# Reading a nanobody's grip on a bacterial cupin, one substitution at a time

The target is a quercetin dioxygenase-like cupin family protein from bacteria, possibly one domain of a longer chain.

Target sequence: MTQPTIIRKHLLTATLGARQVTSVEIKEITFDSGQKAGLHLHPCPVTGYIVAGTAIMQIAGQEPLILKTGDAFYEPADTHIIEFSNYSAAEPMTFIAFYLLNGDQELIKML

The binder is a nanobody, numbered here straight along its chain rather than by an antibody scheme.

Starting nanobody: EVQLVESGGGLVQAGGSLRLSCVASGITVETAVLAWYRQPPGNERDWVATIIKGKTSEADSVKGRFTVSRDNAKNTLYLQMNSLEPEDTATYYCWDVMRVIWGQGTLVTVSS

This is the structural model for those sequences.
Amino acid sequence: MTQPTIIRKHLLTATLGARQVTSVEIKEITFDSGQKAGLHLHPCPVTGYIVAGTAIMQIAGQEPLILKTGDAFYEPADTHIIEFSNYSAAEPMTFIAFYLLNGDQELIKML
Amino acid sequence: EVQLVESGGGLVQAGGSLRLSCVASGITVETAVLAWYRQPPGNERDWVATIIKGKTSEADSVKGRFTVSRDNAKNTLYLQMNSLEPEDTATYYCWDVMRVIWGQGTLVTVSS
């Protein structure tokens, strides 16, 4: 019986530029059906991964994205996020967010 | 059709103050989501402040020093900048967040 091959699937690359990152904070976040994050921005870059359910995300100036279970996403620092919400009326949506911090930056500014 | 025109930039000594204006046409400042951004020389644009329905939010680096306001009758957004530091040197832009429309920018130079 042959050994199984390690599968390395690329999900995304977030280009941070010359930004300094001194810590990473990780949160598991669950939105019940119909829950939404209002207009916001992050002082720090945020990457994430959809663990369960389906989200909709819209960065200002971009088309809305439907994020399915297994998708990764990136919210650049200092960028207005018009929409991030649970896309389903029937199921919860859970994602992991990785906040790439420089010093004592806030995680999110609700607008 | 839609335009945002910034003015009020210039040369100022550290510790000084300036008031920037952003005159809008083709949109209504009272109902729009408007923001100030700045681009320091050789750097990317940084968020400065956002106003929506009278609520203002400011970046930590300018909080307490910069104040956003508007004059609905003149359809104008303002940025009052106090206690200016050399690090505040940048081209300042007015931006309509929802329409993704930028002004032309106004240069602020803070000398030490």
């Amino acid at each position: 019986m042959t050994q199984p091959t390690i599968i390395r699937k690329h999900l995304l690359t977030a280009t941070l530029g010359a930004r300094q990152v001194t810590s990473v904070e990780i949160k598991e976040i669950t939105f019940d059906s119909g829950q939404k994050a209002g207009l916001h921005l992050h002082p720090c870059p945020v990457t994430g991964y959809i663990v369960a359910g389906t989200a909709i995300m819209q960065i200002a100036g971009q088309e809305p994205l439907i994020l399915k279970t297994g998708d990764a996403f990136y919210e650049p620092a200092d960028t207005h996020i018009i929409e991030f919400s649970n896309y389903s009326a029937a199921e919860p949506m859970t994602f992991i967010a990785f906040y790439l911090l420089n010093g004592d930056q806030e995680l999110i500014k609700m607008l | 059709e839609v335009q945002l025109v910034e003015s009020g930039g210039g040369l100022v000594q550290a510790g000084g103050s300036l008031r920037l204006s952003c005159v809008a046409s083709g949109i209504t400042v009272e109902t729009a989501v408007l923001a100030w951004y700045r681009q320091p020389p050789g750097n990317e644009r940084d968020w400065v402040a956002t106003i929506i329905k009278g609520k203002t939010s400011e970046a930590d680096s300018v909080k307490g020093r910069f104040t956003v306001s508007r004059d609905n009758a003149k359809n104008t957004l303002y940025l009052q900048m106090n206690s200016l530091e050399p690090e505040d040197t940048a081209t300042y832009y007015c931006w309509d967040v929802m329409r993704v429309i930028w002004g032309q920018g106004t240069l602020v130079t803070v000398s030490s």

The site on the target mixes greasy and charged surface. Leu39, Leu41, Ala60, Gly61, Ile82 and Leu111 offer nonpolar contacts, His80 sits among them, and Asp78, Glu106 and Lys109 bring charge. The starting nanobody meets this surface with all three CDRs and part of its framework.

Structures and effects alike are computed by a structure prediction model, and no experiment has confirmed any of them. Each round asks how a substitution compares with the baseline, the best design so far.

## Round 1: Val97→Gly

Problem: Val97, in CDR3, packs against the target's His80. Substituting glycine removes the whole side chain. Does the interface need it?

Solution: Predicted binding is much weaker, so the baseline keeps Val97. The model no longer settles on a dependable placement, which leaves no new contacts to read. A likely reason is the lost nonpolar contact with His80, since glycine has no side chain to replace it.

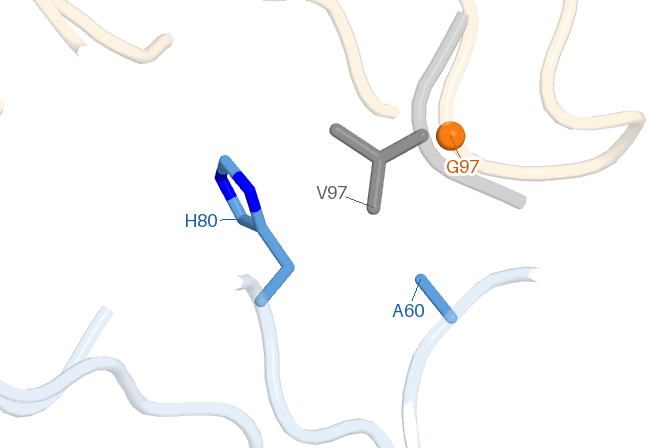
Val97→Gly laid onto the earlier design's pose, with the old side chain in gray, the new residue in orange and the target's Ala60 and His80 in blue. These views use one predicted model apiece and draw its polar contacts as dashes; only those that persist from model to model count as bonds in the text.

## Round 2: Ile52→Tyr

Problem: Ile52, in CDR2, only grazes the target's Leu39 and Leu111. Can a larger, aromatic residue make more of this spot?

Solution: The calculation strongly favors tyrosine, and Tyr52 joins the baseline. It now rests against Leu39, while the binder's Lys55 gains contact with Leu111. There are losses too: the Tyr37 side chain gives up its hydrogen bond to the backbone of Asp78, and Trp95 leaves Ala60. The broad aromatic ring probably covers the leucine surface better than isoleucine does.

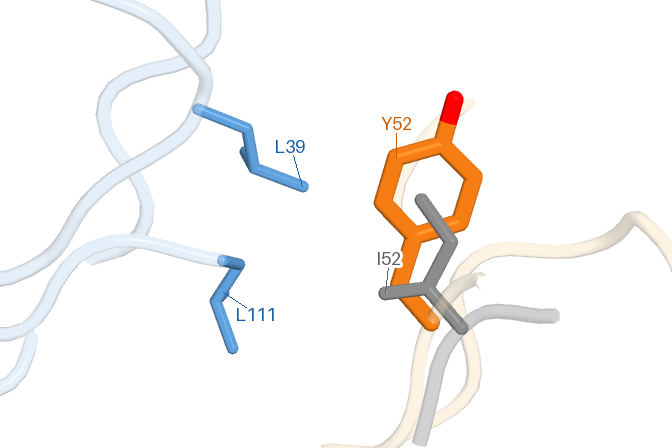
Ile52→Tyr near the target's Leu39 and Leu111.

## Round 3: Tyr52→Leu

Problem: Tyr52 packs on the target's Leu39. Leucine is also greasy, but smaller and not aromatic. Is greasiness enough here?

Solution: Predicted affinity decreases sharply, and Tyr52 stays. Leu52 merely skims Leu39 and Leu111, and Lys55 loses its contact with Leu111. Together with the isoleucine result, this suggests that the size or aromatic character of tyrosine matters, beyond simply being nonpolar.

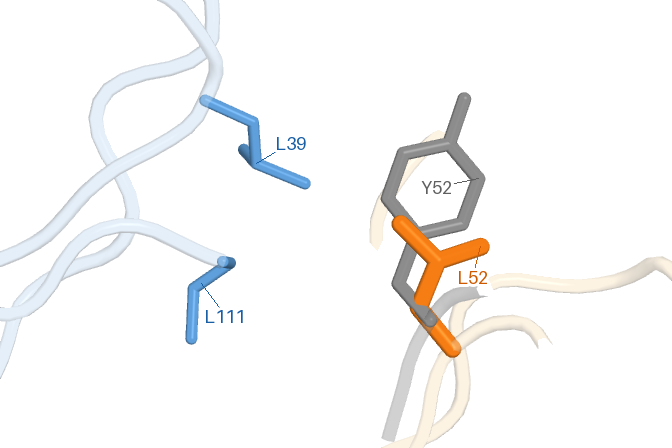
Tyr52→Leu near the target's Leu39 and Leu111.

## Round 4: Val29→Ile

Problem: Val29, in CDR1, has no steady contact with the target. Does one extra carbon change anything?

Solution: Predicted affinity is essentially unchanged, and the baseline stands. Ile29 makes no steady contact either, although Trp95 regains its packing on the target's Ala60. A modest change in size at a residue away from the interface would be expected to matter little.

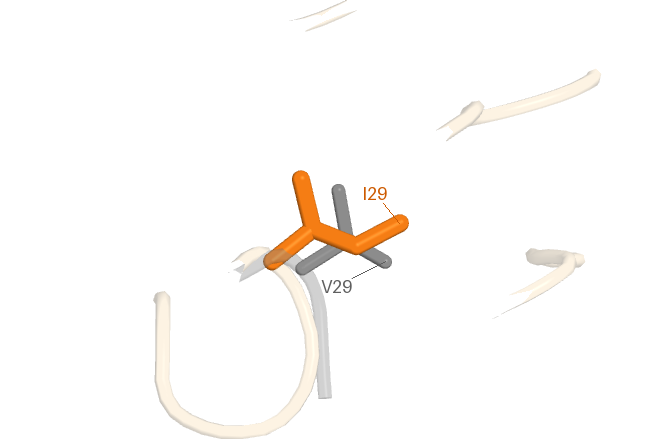
Val29→Ile, with no target residue close enough to be drawn.

## Round 5: Thr50→Tyr

Problem: Thr50, in CDR2, forms a hydrogen bond with the target's His80 and packs on Leu111. Can a much larger residue, which also carries a hydroxyl, take over both jobs?

Solution: The calculation strongly disfavors it, so Thr50 remains. The predicted placement is too uncertain to show what Tyr50 would touch. Since both residues have a hydroxyl, the extra bulk is the likelier difficulty.

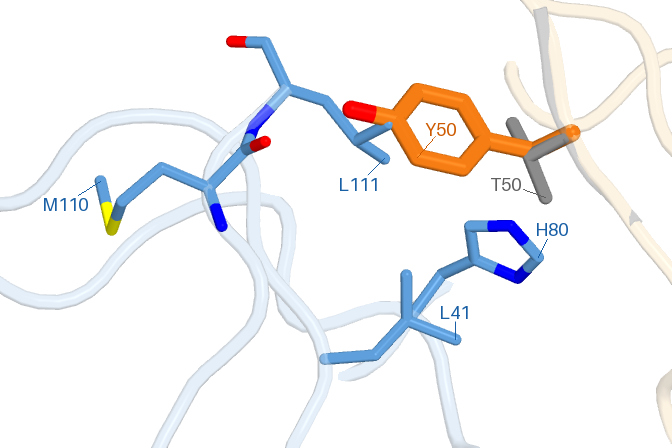
Thr50→Tyr laid onto the earlier design's pose, near the target's Leu41, His80, Met110 and Leu111.

## Round 6: Tyr52→Asp with Ser57→Arg

Problem: Two CDR2 residues change together. Tyr52 packs on the target's Leu39, and Ser57 lightly touches Lys109 and Leu111. Do charged side chains suit this patch?

Solution: Predicted binding is far weaker, and neither substitution is kept. The model gives no trustworthy pose, so the new contacts are unknown. Aspartate is a poor match for leucines, and arginine shares its positive charge with Lys109. Either could contribute, but the pair cannot be separated.

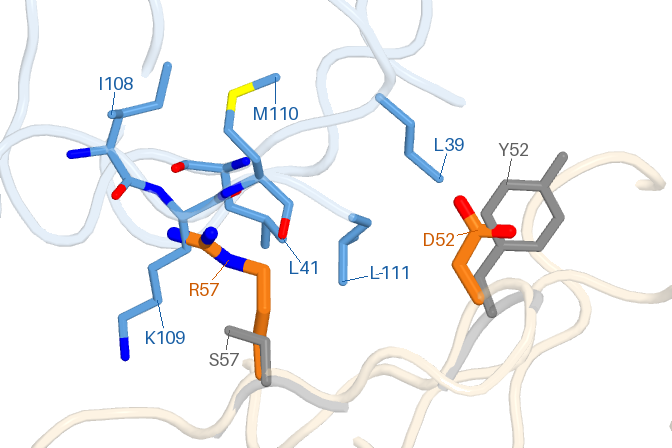
Tyr52→Asp and Ser57→Arg laid onto the earlier design's pose, near the target's Leu39, Leu41, Lys109 and Leu111.

## Round 7: Thr56→Ser with Glu58→Ala

Problem: Thr56 has no steady contact with the target, while the backbone of Glu58 hydrogen-bonds to Lys109. What happens when both CDR2 side chains are trimmed?

Solution: Predicted affinity increases, and both substitutions enter the baseline. Ser56 now lightly touches Leu111, and Ala58 keeps the bond to Lys109, as it can because the backbone makes it. The contacts change too little to explain the gain, and nothing here shows which substitution brings it.

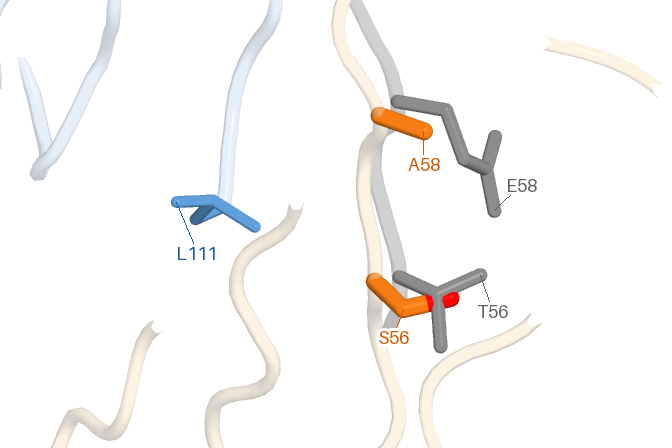
Thr56→Ser and Glu58→Ala, with the target's Leu111.

## Round 8: Ala35→Pro

Problem: Ala35, at the end of CDR1, just brushes the target's His80. Can proline stand in for it?

Solution: Predicted binding drops steeply, and Ala35 stays. No reliable arrangement emerges from the model. Proline restricts the backbone in a way alanine does not, so the trouble may lie in the nanobody's own shape more than in a lost contact.

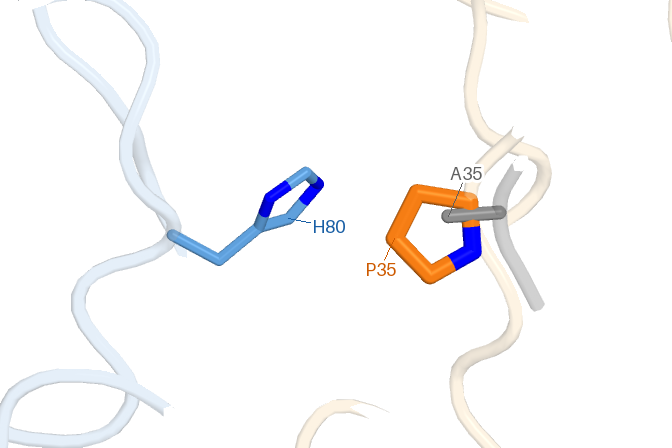
Ala35→Pro near the target's His80.

## Round 9: Ala59→Leu with Val97→Thr

Problem: Ala59, in CDR2, slightly touches the target's Lys109, and Val97 packs on His80. One substitution adds bulk, while the other swaps a nonpolar side chain for a polar one of similar size. Are they tolerated together?

Solution: The calculation disfavors the pair by a wide margin, and the baseline is unchanged. The binding pose is left unresolved. Threonine's polarity may suit the Val97 position poorly, but Leu59 could equally be at fault.

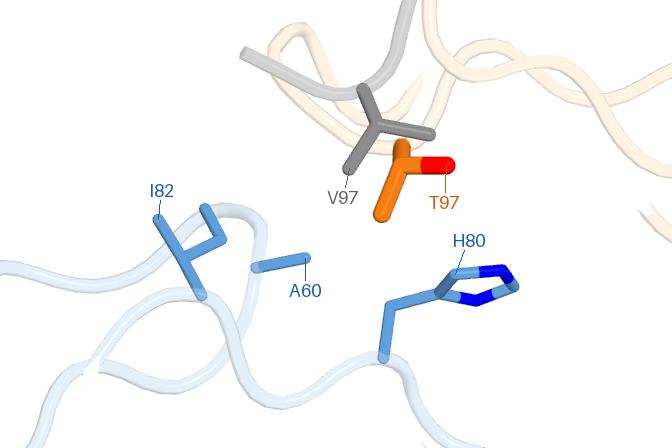
Val97→Thr, from the paired substitution, near the target's Ala60, His80 and Ile82.

## Round 10: Val97→Met

Problem: Val97 still packs on the target's His80. Methionine is nonpolar too, but longer. Does extra reach help?

Solution: It does not, according to the model: predicted affinity falls heavily, and Val97 is retained. Again the pose is too unsure to yield contacts. With glycine also disfavored, the position seems to want a side chain of intermediate size.

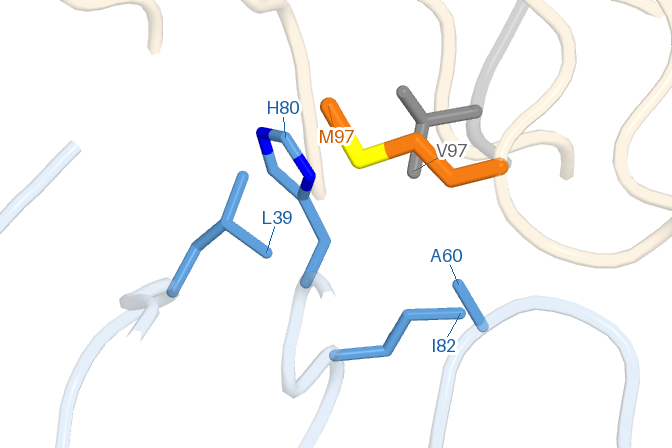
Val97→Met near the target's Leu39, Ala60, His80 and Ile82.

## Round 11: Val100→Met

Problem: Val100, in CDR3, packs on the target's Gly61. Can a longer nonpolar side chain do the same work?

Solution: Predicted binding is much weaker, so valine stays. Yet Met100 still packs on Gly61, and the contacts do not explain the drop. Methionine's greater length may simply fit less well.

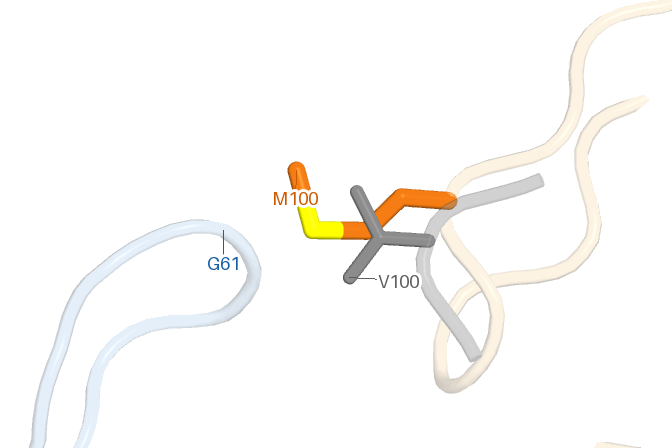
Val100→Met beside the target's Gly61.

## Round 12: Ala58→Trp with Val100→Tyr

Problem: Ala58 holds Lys109 through a backbone hydrogen bond, and Val100 packs on Gly61. What do two large aromatic residues do in their places?

Solution: The pair is strongly disfavored by the calculation, and neither is carried forward. Tyr100 touches more of the target, reaching Ala60 and Ile82 as well as Gly61, but Trp58 loses the backbone bond and only grazes Lys109. That loss may weigh against the pair, though the two effects cannot be told apart.

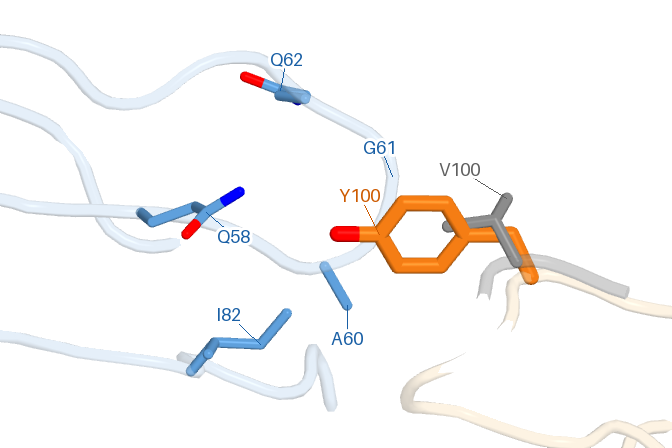
Val100→Tyr, from the paired substitution, near the target's Ala60, Gly61 and Ile82.

## Round 13: Thr50→Glu

Problem: Thr50 hydrogen-bonds to the target's His80 and packs on both His80 and Leu111. Would a longer, negatively charged side chain serve here?

Solution: Predicted affinity is greatly reduced, and Thr50 holds its place. The model cannot place the complex with confidence. Glutamate brings both charge and size to a spot beside greasy Leu111, and either may be unwelcome.

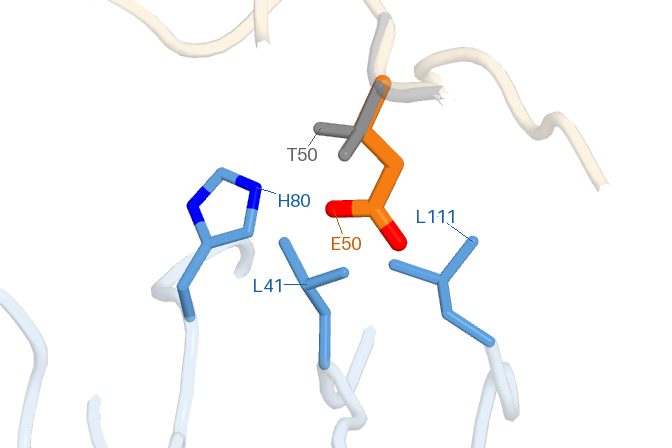
Thr50→Glu laid onto the earlier design's pose, near the target's Leu41, His80 and Leu111.

## Round 14: Ser57→Val

Problem: Ser57 makes only slight contact with the target's Lys109 and Leu111. Does a nonpolar side chain use this position differently?

Solution: Predicted binding is stronger, and Val57 becomes part of the baseline. It packs on both Lys109 and Leu111. Valine likely suits Leu111 and the carbon chain of Lys109 better than small, polar serine.

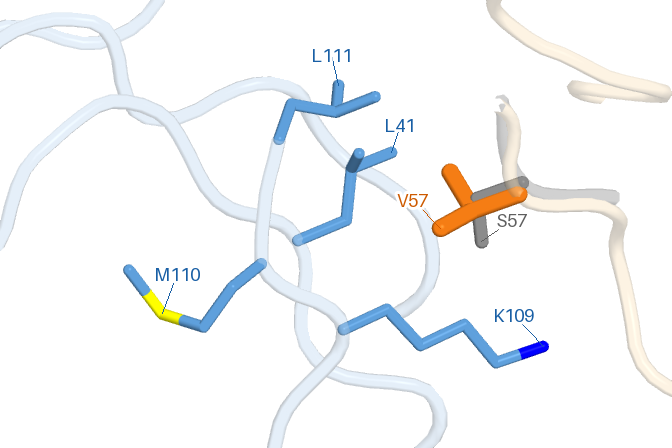
Ser57→Val near the target's Leu41, Lys109, Met110 and Leu111.

## Round 15: Tyr52→Asn with Ser56→Thr

Problem: In the current baseline Tyr52 packs on the target's Leu111, and Ser56 touches it lightly. What if the first becomes small and polar while the second returns to threonine?

Solution: Predicted affinity plunges, and the baseline stays put. Asn52 packs on Leu39 instead, and Thr56 has no steady contact. Tyr37 regains its bond to the backbone of Asp78, but Lys55 leaves Leu111, Trp47 leaves His80, and Ala58 loses its backbone bond to Lys109. Losing the aromatic ring is a plausible cause, though the substitutions were made together.

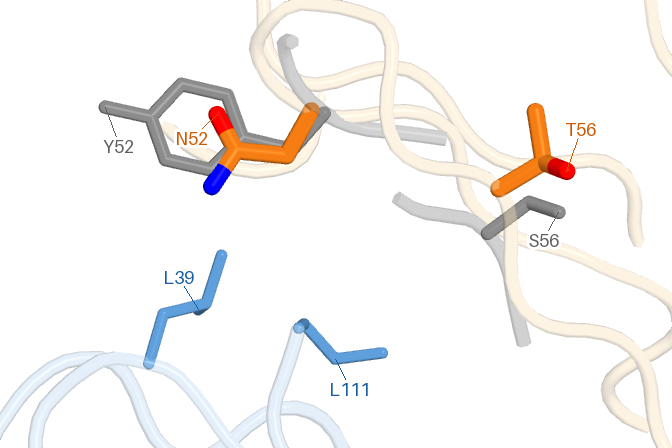
Tyr52→Asn and Ser56→Thr near the target's Leu39 and Leu111.

## Round 16: Val29→Ile

Problem: Val29 still has no steady contact with the target. Does isoleucine behave differently now that CDR2 has changed?

Solution: The calculation sees no real difference, and valine is kept. Ile29 gains no steady contact, in keeping with a position that lies off the interface.

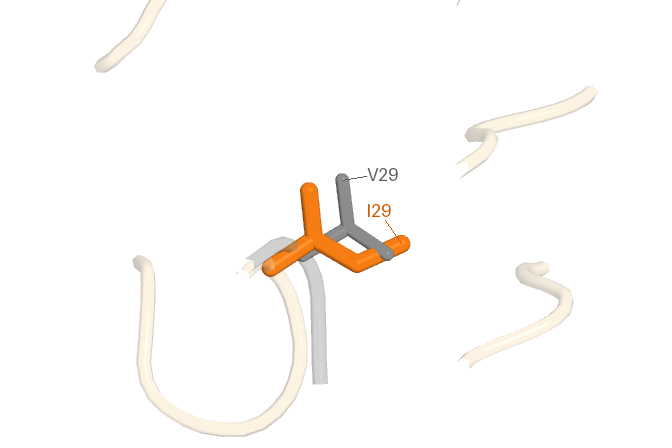
Val29→Ile on the later baseline, with no target residue close enough to be drawn.

## The final design

The best design is the baseline from round 14, carrying Ile52→Tyr, Thr56→Ser, Ser57→Val and Glu58→Ala. Its predicted binding is far stronger than that of the starting nanobody.

Final nanobody: EVQLVESGGGLVQAGGSLRLSCVASGITVETAVLAWYRQPPGNERDWVATIYKGKSVAADSVKGRFTVSRDNAKNTLYLQMNSLEPEDTATYYCWDVMRVIWGQGTLVTVSS

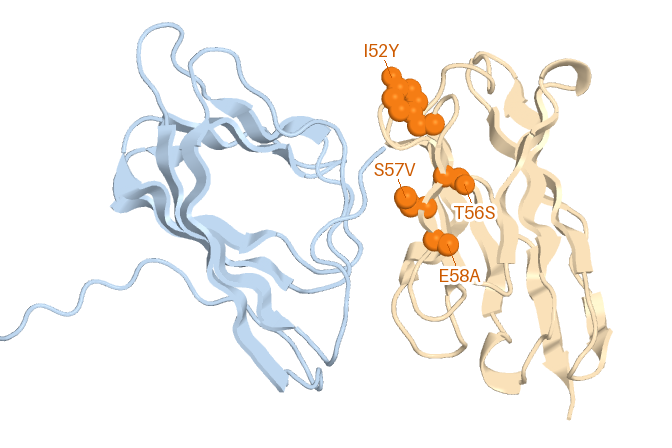
The whole final complex, with the target in pale blue, the nanobody in pale orange and the substituted side chains as orange spheres.

## What this target wants from a binder

The predictions favor a CDR2 that covers Leu111 and its neighbors. Position 52 wants tyrosine: isoleucine and leucine both fare far worse, as do aspartate and asparagine, though those two were tried only alongside other substitutions. Position 57 favors nonpolar valine over serine. Serine at 56 and alanine at 58 help as a pair, with the credit unassigned. Position 50 favors threonine, small and able to hydrogen-bond with His80; tyrosine and glutamate are both strongly disfavored.

In CDR3, position 97 favors valine against His80. Glycine and methionine fail in the model on their own, and threonine fails in a pair. Valine is also preferred at 100, where methionine, and tyrosine in a pair, lose ground even while touching Gly61. More contact is not always better.

Other positions appear to carry the interface but were never varied. Trp47, Trp95 and Met98 supply nonpolar surface, Tyr37 hydrogen-bonds to His80, and Asp60 and Lys63 form salt bridges with Lys109 and Glu106. Keeping them is a sensible default, not a tested rule.

What to avoid, on these predictions, is proline at 35, extra bulk at 50, and trading the aromatic ring at 52 for something smaller. Position 29 hardly matters between valine and isoleucine.